# Side-chain replacements in a nanobody designed against YhcF

The starting design is a 114-residue nanobody directed at YhcF, a GntR-family DNA-binding transcriptional regulator from Dysgonomonas. All structures and binding effects described here are computed predictions, not laboratory measurements.

Target sequence: MEFHKNKPIYLQIVDVISQKIVTKEWREETKIPTVKELAKELEVNHNTLMRSLELLQSEDVLMSKRGVGLFLTKDSYKNALDLMRRSFYENQVPEFFSTMNSLKITLGELIDLYKTNKRVSETSLI

Starting nanobody: QVQLVESGGGLVQAEGSLRLSCLVSGDVPIYASRGWYRQAPGKQREFVARIYSYGDTEYADSVRGRFTISKDNSKKTLYLQMGSLQPEDTAVYYCRLLSSSSYWGQGTQVTVSS

Backbone model:
């Protein structure tokens, strides 16, 4: 997989894993692939992957079962979503606001656009 | 910068009810999750309830159905409504706010008499 240069690789691995959880590719309380399997699949260094997995354990997204491997916790979806939301607000939102300022985009324009897109989305579900 | 102040603890009879409050002050990110933990004498601090920034809630199995977590953003207050209290619920209850950092209140004592 390709990685961006302006963010530590281990945090990008956290994003990829969190995305698998919030999209339900990986389900709560199931075993994840081994470190060897994940490192091969993601084409990343073993030590970098271990750093990412340690962060996910500290966030109660993953847990270790001795002699078996790493599992998603029962709250892994909720905690992964929480982690991704924190990252979005801390990293992406400030960059978006900077772009809005550079393009002279007003909050009012975004509110109107959001309301239009929301109405179309809800109508399309009929 | 972020400060958490719990209140509403006290002595209550078994099967009684109590409402804990946690006033949050300072610059609180809108994405912060909030929760309640408790610590009984001689035991480790344990999870009680959490409300995520996106509105979902989670409860420890021991309190599910008896306790309700809620928040009032206009008052910057987190609540724990505790019903059907039992002596095993006796503990110091702590409010927690989790963002990029973890913040804790000083705790409030809840004592349930038989």

Residues are numbered sequentially along each chain, without an antibody numbering scheme.

The nanobody sits on a highly charged, largely helical surface. In CDR1, Ile30 and Tyr31 lie against target Tyr89, and Tyr31 also touches target Arg86 and Glu90, hydrogen bonding to the latter. In CDR2, Tyr52, Ser53 and Tyr54 cover target Lys78, Asn79, Leu81, Asp82 and Arg85, while Thr57 and Glu58 also engage Lys78. Framework Asp61 pairs with target Lys74, and CDR3 reaches target Arg86.

## Trial 1: I30L+Y54V

The binder with I30L+Y54V is predicted to be a far weaker hit than the running best, here the starting design. Binder Ile30 originally rests on target Tyr89, while binder Tyr54 lies over target Leu81, Asp82 and Arg85 and hydrogen bonds to the Lys78 backbone. The variant cannot be placed reliably. Valine may be too small to cover this patch, although the leucine could also contribute.

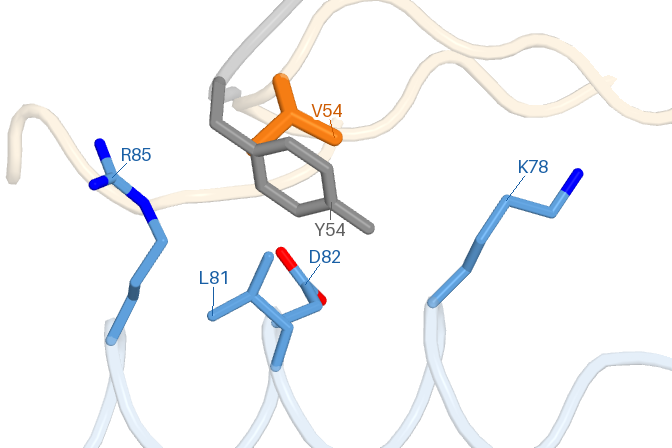
Y54V beside target Lys78, Leu81, Asp82 and Arg85, with the old side chain gray, the new one orange and target residues blue. These views use one predicted model apiece and draw its polar contacts as dashes; the text follows the consensus of the predictions, so the two can differ.

## Trial 2: Y31W+Y54I

The modelled interaction between the target and the Y31W+Y54I variant suffers severely, and no dependable binding geometry emerges. Tryptophan adds bulk in CDR1 and removes the hydroxyl available to target Glu90. Isoleucine, like valine, removes the flat ring from binder position 54. Either change could be responsible.

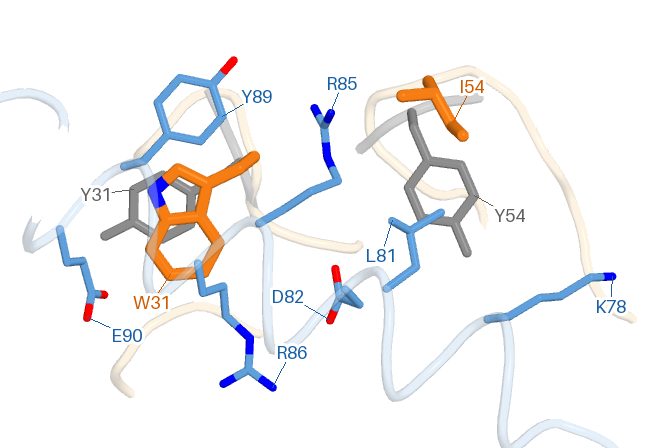
Y31W+Y54I laid onto the earlier pose, with target Lys78, Leu81, Asp82, Arg85, Arg86, Tyr89 and Glu90.

## Trial 3: Y54W+S99A

Adding Y54W+S99A should make binding tighter, and this variant becomes the running best. Binder Trp54 gives up the hydrogen bond to the target Lys78 backbone but packs against that residue as well as Leu81, Asp82 and Arg85. A broad ring plausibly suits leucine and the aliphatic stems of lysine and arginine. Binder Ala99 retains the backbone hydrogen bond to target Arg86.

Nearby, binder Ser33 gains a hydrogen bond to target Asp82, and binder Asp56 a salt bridge to target Lys78. The two replacements are not separated, so they share the credit.

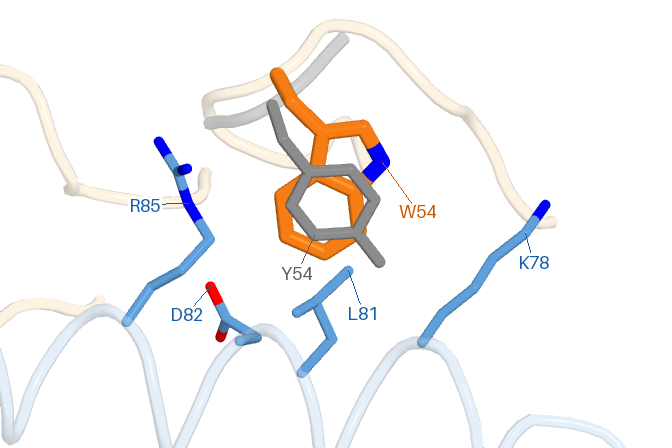
Y54W with target Lys78, Leu81, Asp82 and Arg85.

## Trial 4: Y31D+S53V

Owing to Y31D+S53V, the complex is predicted to weaken greatly. Aspartate replaces the CDR1 ring with a negative charge where target Glu90 was a neighbor, and valine cannot reproduce the hydrogen bond from binder Ser53 to target Arg85. Both are plausible liabilities, but the pose is too uncertain to show new contacts.

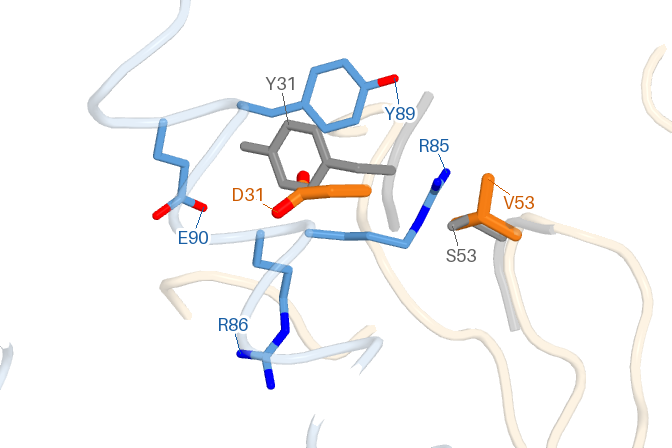
Y31D+S53V laid onto the earlier pose, with target Arg85, Arg86, Tyr89 and Glu90.

## Trial 5: S53A+W54F

The S53A+W54F binder is a much weaker predicted hit than the running best. Alanine deletes the hydroxyl that engages target Arg85, and phenylalanine offers a smaller ring to the patch around target Leu81. With no trustworthy pose, this trial alone cannot apportion the loss.

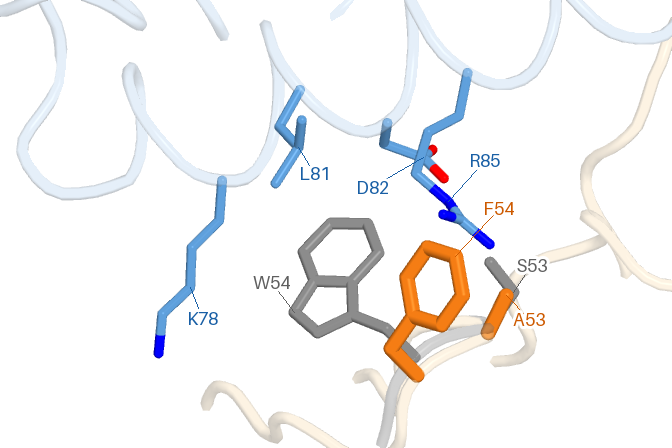
S53A+W54F laid onto the earlier pose, with target Lys78, Leu81, Asp82 and Arg85.

## Trial 6: Y59D

The computed interaction between the target and the Y59D variant is essentially unaffected. Binder Tyr59, in CDR2, only grazes target Lys74, whereas Asp59 forms a backbone hydrogen bond to it. The new carboxylate makes no salt bridge, which may explain the small effect. The replacement is not retained here.

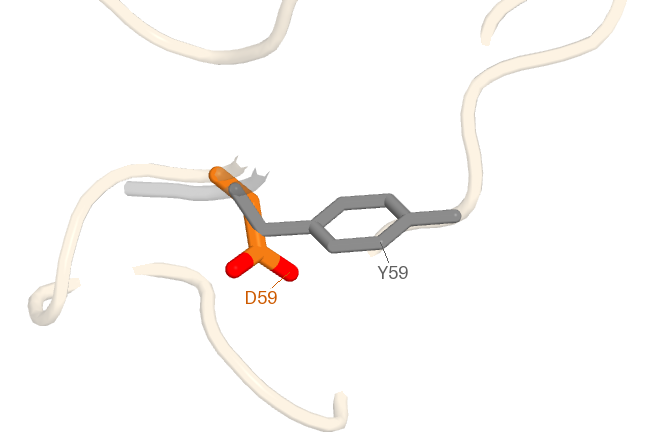
Y59D, with no target residue close enough to be drawn.

## Trial 7: Y59D+L98R

Adding Y59D+L98R is expected to tighten binding, and both replacements are carried forward. Binder Asp59 again bonds to target Lys74 through its backbone. In CDR3, Arg98 preserves the packing of Leu98 against target Arg86 and adds a salt bridge to target Glu59. Because Y59D alone is neutral, arginine probably supplies the gain, its new ion pair outweighing the nearby positive charge of Arg86.

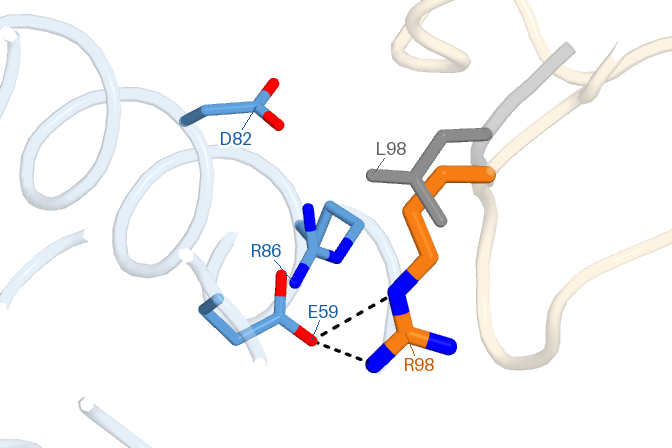
L98R with target Glu59, Asp82 and Arg86.

## Trial 8: R98I+S100P

With R98I+S100P, the modelled complex weakens sharply. Binder Ile98 loses the salt bridge to target Glu59 and scarcely reaches target Arg86. Binder Ser100 makes a backbone hydrogen bond to target Glu90, whereas proline, which has no amide hydrogen, merely rests against it. Losing both polar CDR3 contacts probably contributes to the decline.

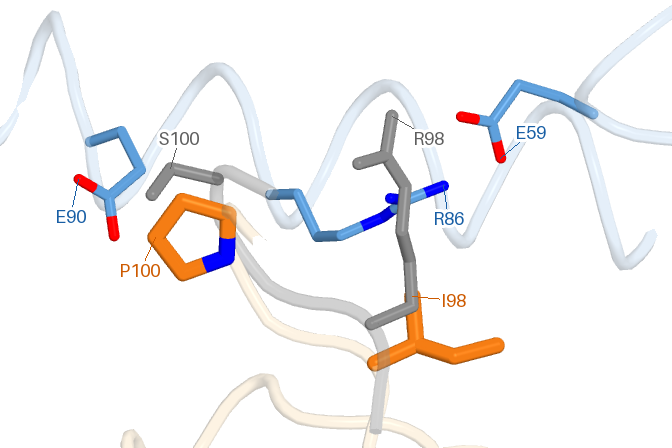
R98I+S100P with target Glu59, Arg86 and Glu90.

## Trial 9: Y31F+R98K

The binder carrying Y31F+R98K is predicted to be a far weaker hit than the running best. Binder Phe31 keeps the tyrosine's packing but not its hydrogen bond to target Glu90. Binder Lys98 still pairs with target Glu59, yet remains near the charge of target Arg86 without packing against it. Conserving the ring and the charge thus appears insufficient, although the individual costs are unresolved.

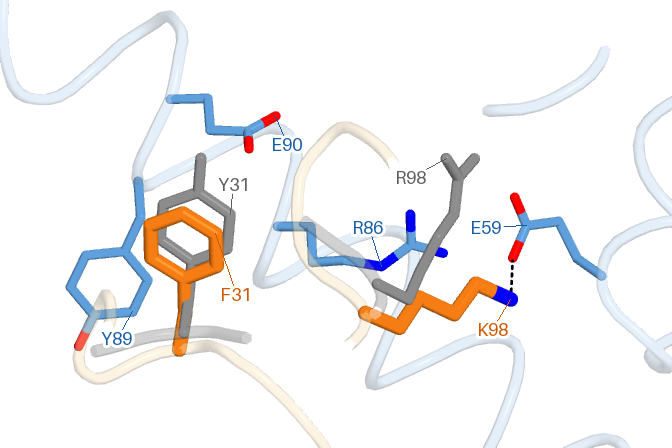
Y31F+R98K with target Glu59, Arg86, Tyr89 and Glu90.

## Trial 10: Y31L

The predicted interaction with the Y31L variant is about unchanged, and Tyr31 is kept. Leucine leaves target Arg86 and Glu90 and sits against Arg85 and Tyr89. Binder Ser100 also loses its bond to Glu90. Possibly in compensation, binder Pro29 meets target Tyr89, and binder Tyr37 and Arg96 hydrogen bond to target Asp60 and the target Ser58 backbone, respectively. Neither a ring nor a hydroxyl therefore seems indispensable at binder position 31.

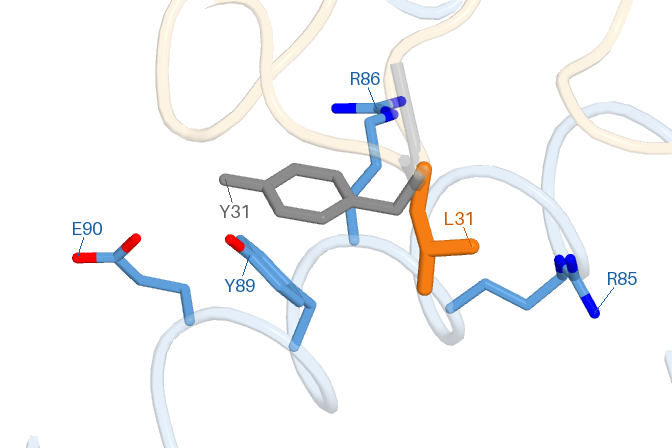
Y31L with target Arg85, Arg86, Tyr89 and Glu90.

## Trial 11: Y31I+R98N

Adding Y31I+R98N should make binding much weaker. Binder Ile31 touches target Arg86 and Tyr89 but loses Glu90. Binder Asn98 still packs against Arg86 but offers target Glu59 only a neutral hydrogen bond, and binder Asp56 disengages from target Lys78. The missing charge at position 98 is a plausible cause, but β-branched isoleucine may also fit less well than leucine.

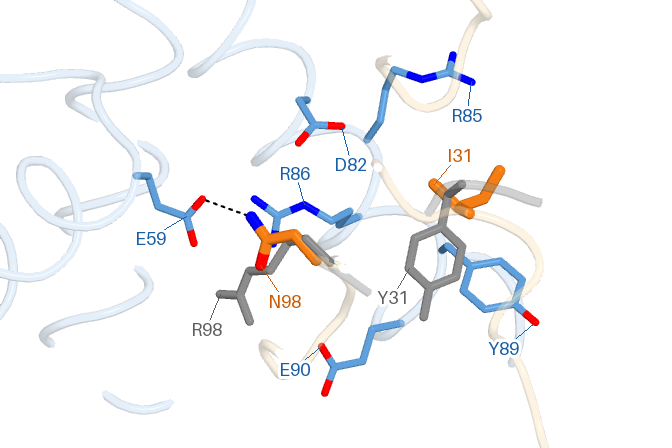
Y31I+R98N with target Glu59, Asp82, Arg85, Arg86, Tyr89 and Glu90.

## Trial 12: D56P+D59E

Owing to D56P+D59E, the complex is expected to weaken. Binder Pro56 loses the salt bridge and most of the packing with target Lys78, while binder Glu59 makes no persistent target contact. Binder Ser33 and Arg50 also lose polar contacts, which could reflect a proline-induced shift in CDR2.

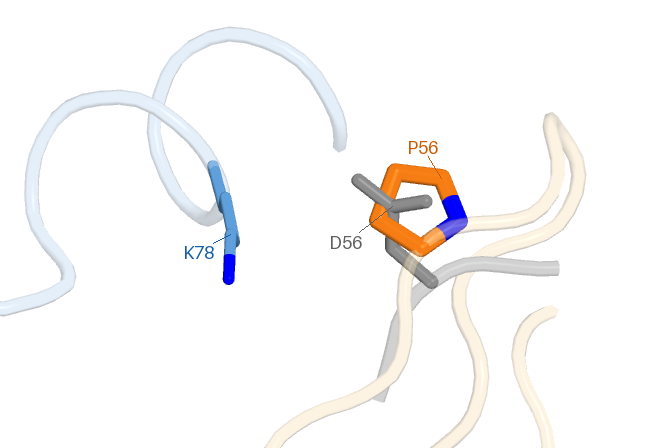
D56P with target Lys78.

## Trial 13: S100F

The S100F binder is a weaker predicted hit than the running best. The backbone hydrogen bond to target Glu90 gives way to packing, and binder Ser33 and Arg50 again lose polar contacts. Since that backbone bond also disappears at no net cost with Y31L, the likelier problem is a bulky hydrophobic group beside a carboxylate.

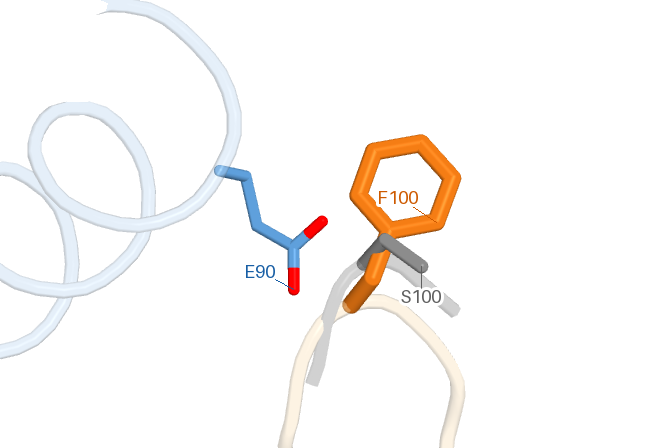
S100F with target Glu90.

## Trial 14: E58S

The modelled interaction between the target and the E58S variant benefits, making it the new running best. Binder Glu58, in CDR2, forms salt bridges with target Lys74 and Lys78 but also lies against the negatively charged target Asp75. Serine keeps only the contact with Asp75. The salt bridges from binder Arg50 to target Asp60 and Asp75, and from binder Asp56 to target Lys78, disappear too. Relief of charge repulsion may be worth more here than all these ion pairs.

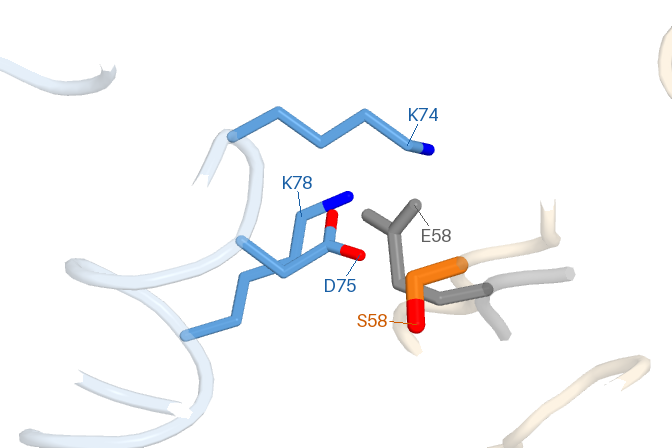
E58S with target Lys74, Asp75 and Lys78.

## Trial 15: D56E+D59H

Adding D56E+D59H should leave binding about the same, and neither replacement is kept. Binder Glu56 lies against target Lys78 as aspartate does. Binder His59 preserves the hydrogen bond to target Lys74, consistent with a contact made by the backbone.

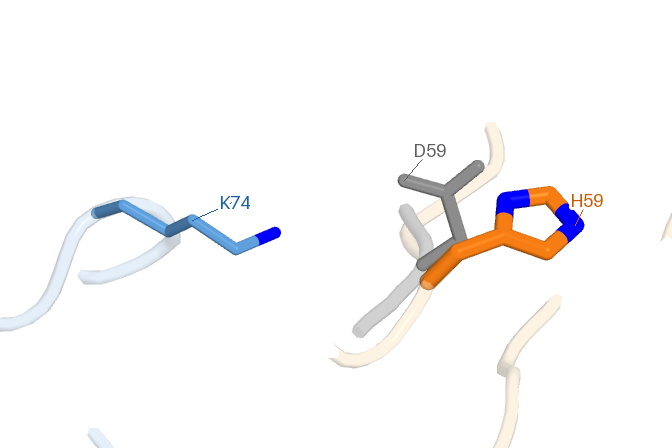
D59H with target Lys74.

## Trial 16: S58M+S100V

With S58M+S100V, the computed complex weakens substantially. Binder Met58 extends its packing from target Asp75 to Lys78, but binder Asp59 loses its bond to target Lys74 and binder Tyr52 its packing on target Asn79. Binder Val100, like proline and phenylalanine, touches target Glu90 without the backbone hydrogen bond. Both replacements put hydrophobic groups beside charges, which may be unfavorable.

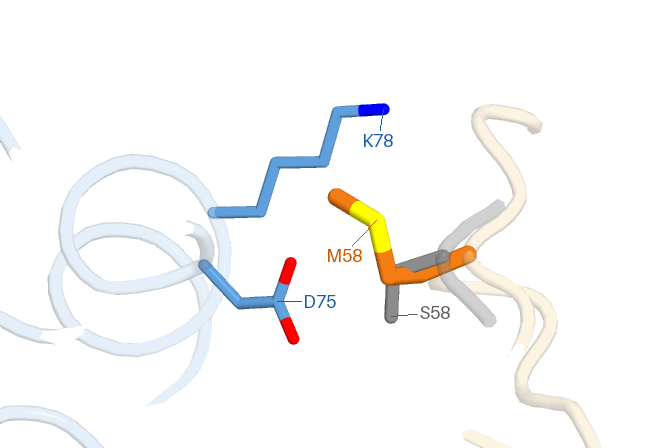
S58M with target Asp75 and Lys78.

## Trial 17: Y31I+S58K

The binder with Y31I+S58K is predicted to be a far weaker hit than the running best. Binder Ile31 contacts target Arg85, Arg86 and Tyr89 but not Glu90. Binder Lys58 gains a salt bridge to target Asp75 while approaching the positive target Lys74. Despite new contacts elsewhere, binder Thr57 and Asp59 lose their backbone bonds to target Lys78 and Lys74. Either charge at position 58 may meet a repelling neighbor, although Y31I could also account for the loss.

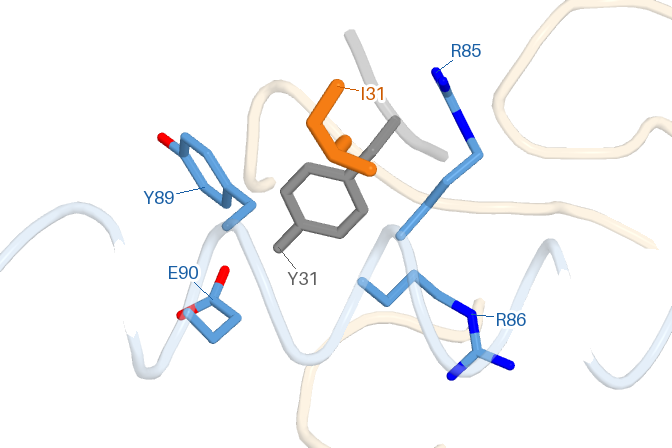
Y31I with target Arg85, Arg86, Tyr89 and Glu90.

## Trial 18: Y52E+D59F

The predicted interaction with the Y52E+D59F variant suffers heavily, leaving no credible pose. Binder Tyr52 packs against target Lys78, Asn79 and Asp82 and hydrogen bonds to Asn79. Glutamate would remove that ring and bring a negative charge near Asp82. As binder position 59 accommodates tyrosine and histidine, Y52E is the more likely cause, although it is not tested alone.

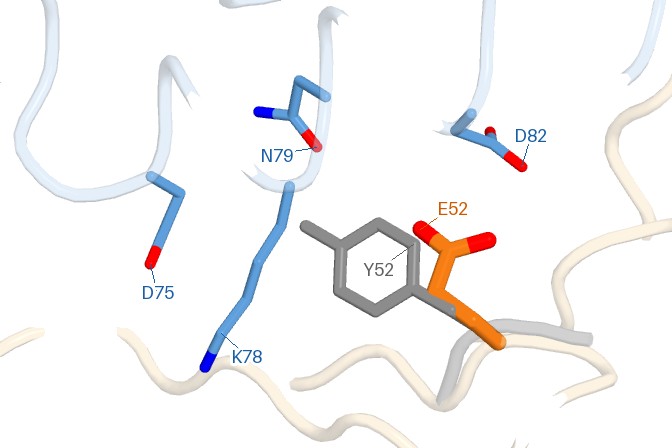
Y52E laid onto the earlier pose, with target Asp75, Lys78, Asn79 and Asp82.

## Trial 19: W54F

Adding W54F is expected to make little difference to binding, and Trp54 is kept. Phenylalanine covers the same target residues, Lys78, Leu81, Asp82 and Arg85. Binder Ser33 loses its bond to Asp82, while binder Arg64 gains contact with target Lys74. This tolerance points to S53A as the main liability in trial 5, though the background has since changed.

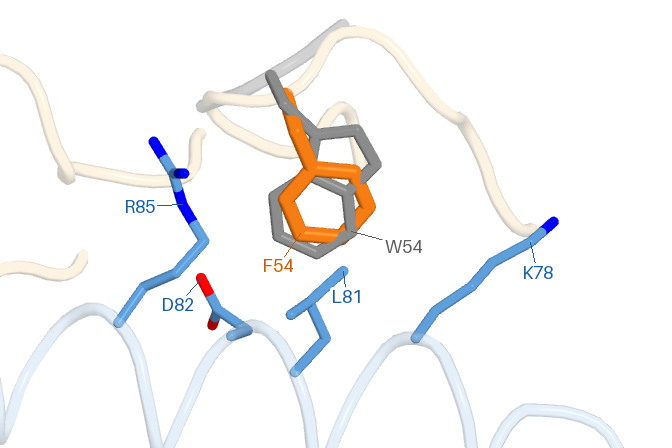
W54F with target Lys78, Leu81, Asp82 and Arg85.

## Final design

The best design overall is that of trial 14, carrying Y54W+E58S+Y59D+L98R+S99A. Its interface is modelled with confidence, and it is predicted to bind far better than the starting nanobody.

Final nanobody: QVQLVESGGGLVQAEGSLRLSCLVSGDVPIYASRGWYRQAPGKQREFVARIYSWGDTSDADSVRGRFTISKDNSKKTLYLQMGSLQPEDTAVYYCRLRASSSYWGQGTQVTVSS

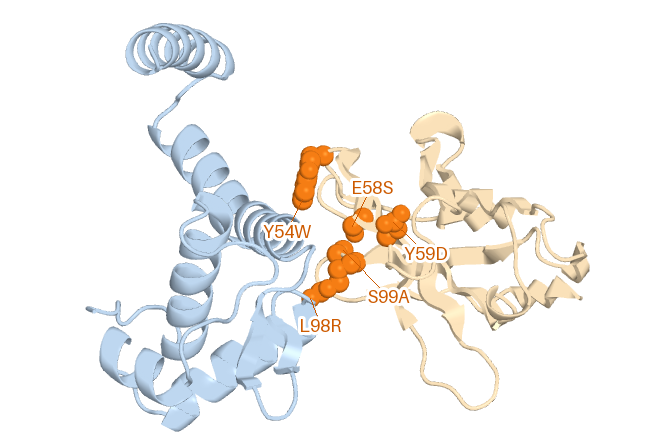
The final complex, with the target pale blue, the binder pale orange and side chains that differ from the start as orange spheres.

## What the predictions favor

The core of the interface is CDR2 against the target helix spanning Lys78 to Arg85. The predictions favor keeping binder Tyr52 at target Asn79, binder Ser53 at target Arg85, and an aromatic ring, tryptophan or phenylalanine, at binder position 54 over target Leu81. In CDR1, tyrosine or leucine at position 31 suits target Tyr89. In CDR3, arginine at position 98 both pairs with target Glu59 and packs against target Arg86.

Small, neutral serine is favored at binder position 58, among the mixed charges of target Lys74, Asp75 and Lys78, and at position 100, beside target Glu90. Binder position 59 is comparatively permissive.

The predictions argue against hydrophobic replacements at binder position 100. With less certainty, since these come from paired changes, they also disfavor valine or isoleucine at 54, loss of the hydroxyl at 53, glutamate at 52, isoleucine at 31, proline at 56 and replacement of Arg98. On this surface, a salt bridge is no guarantee of better predicted binding when a like charge lies alongside.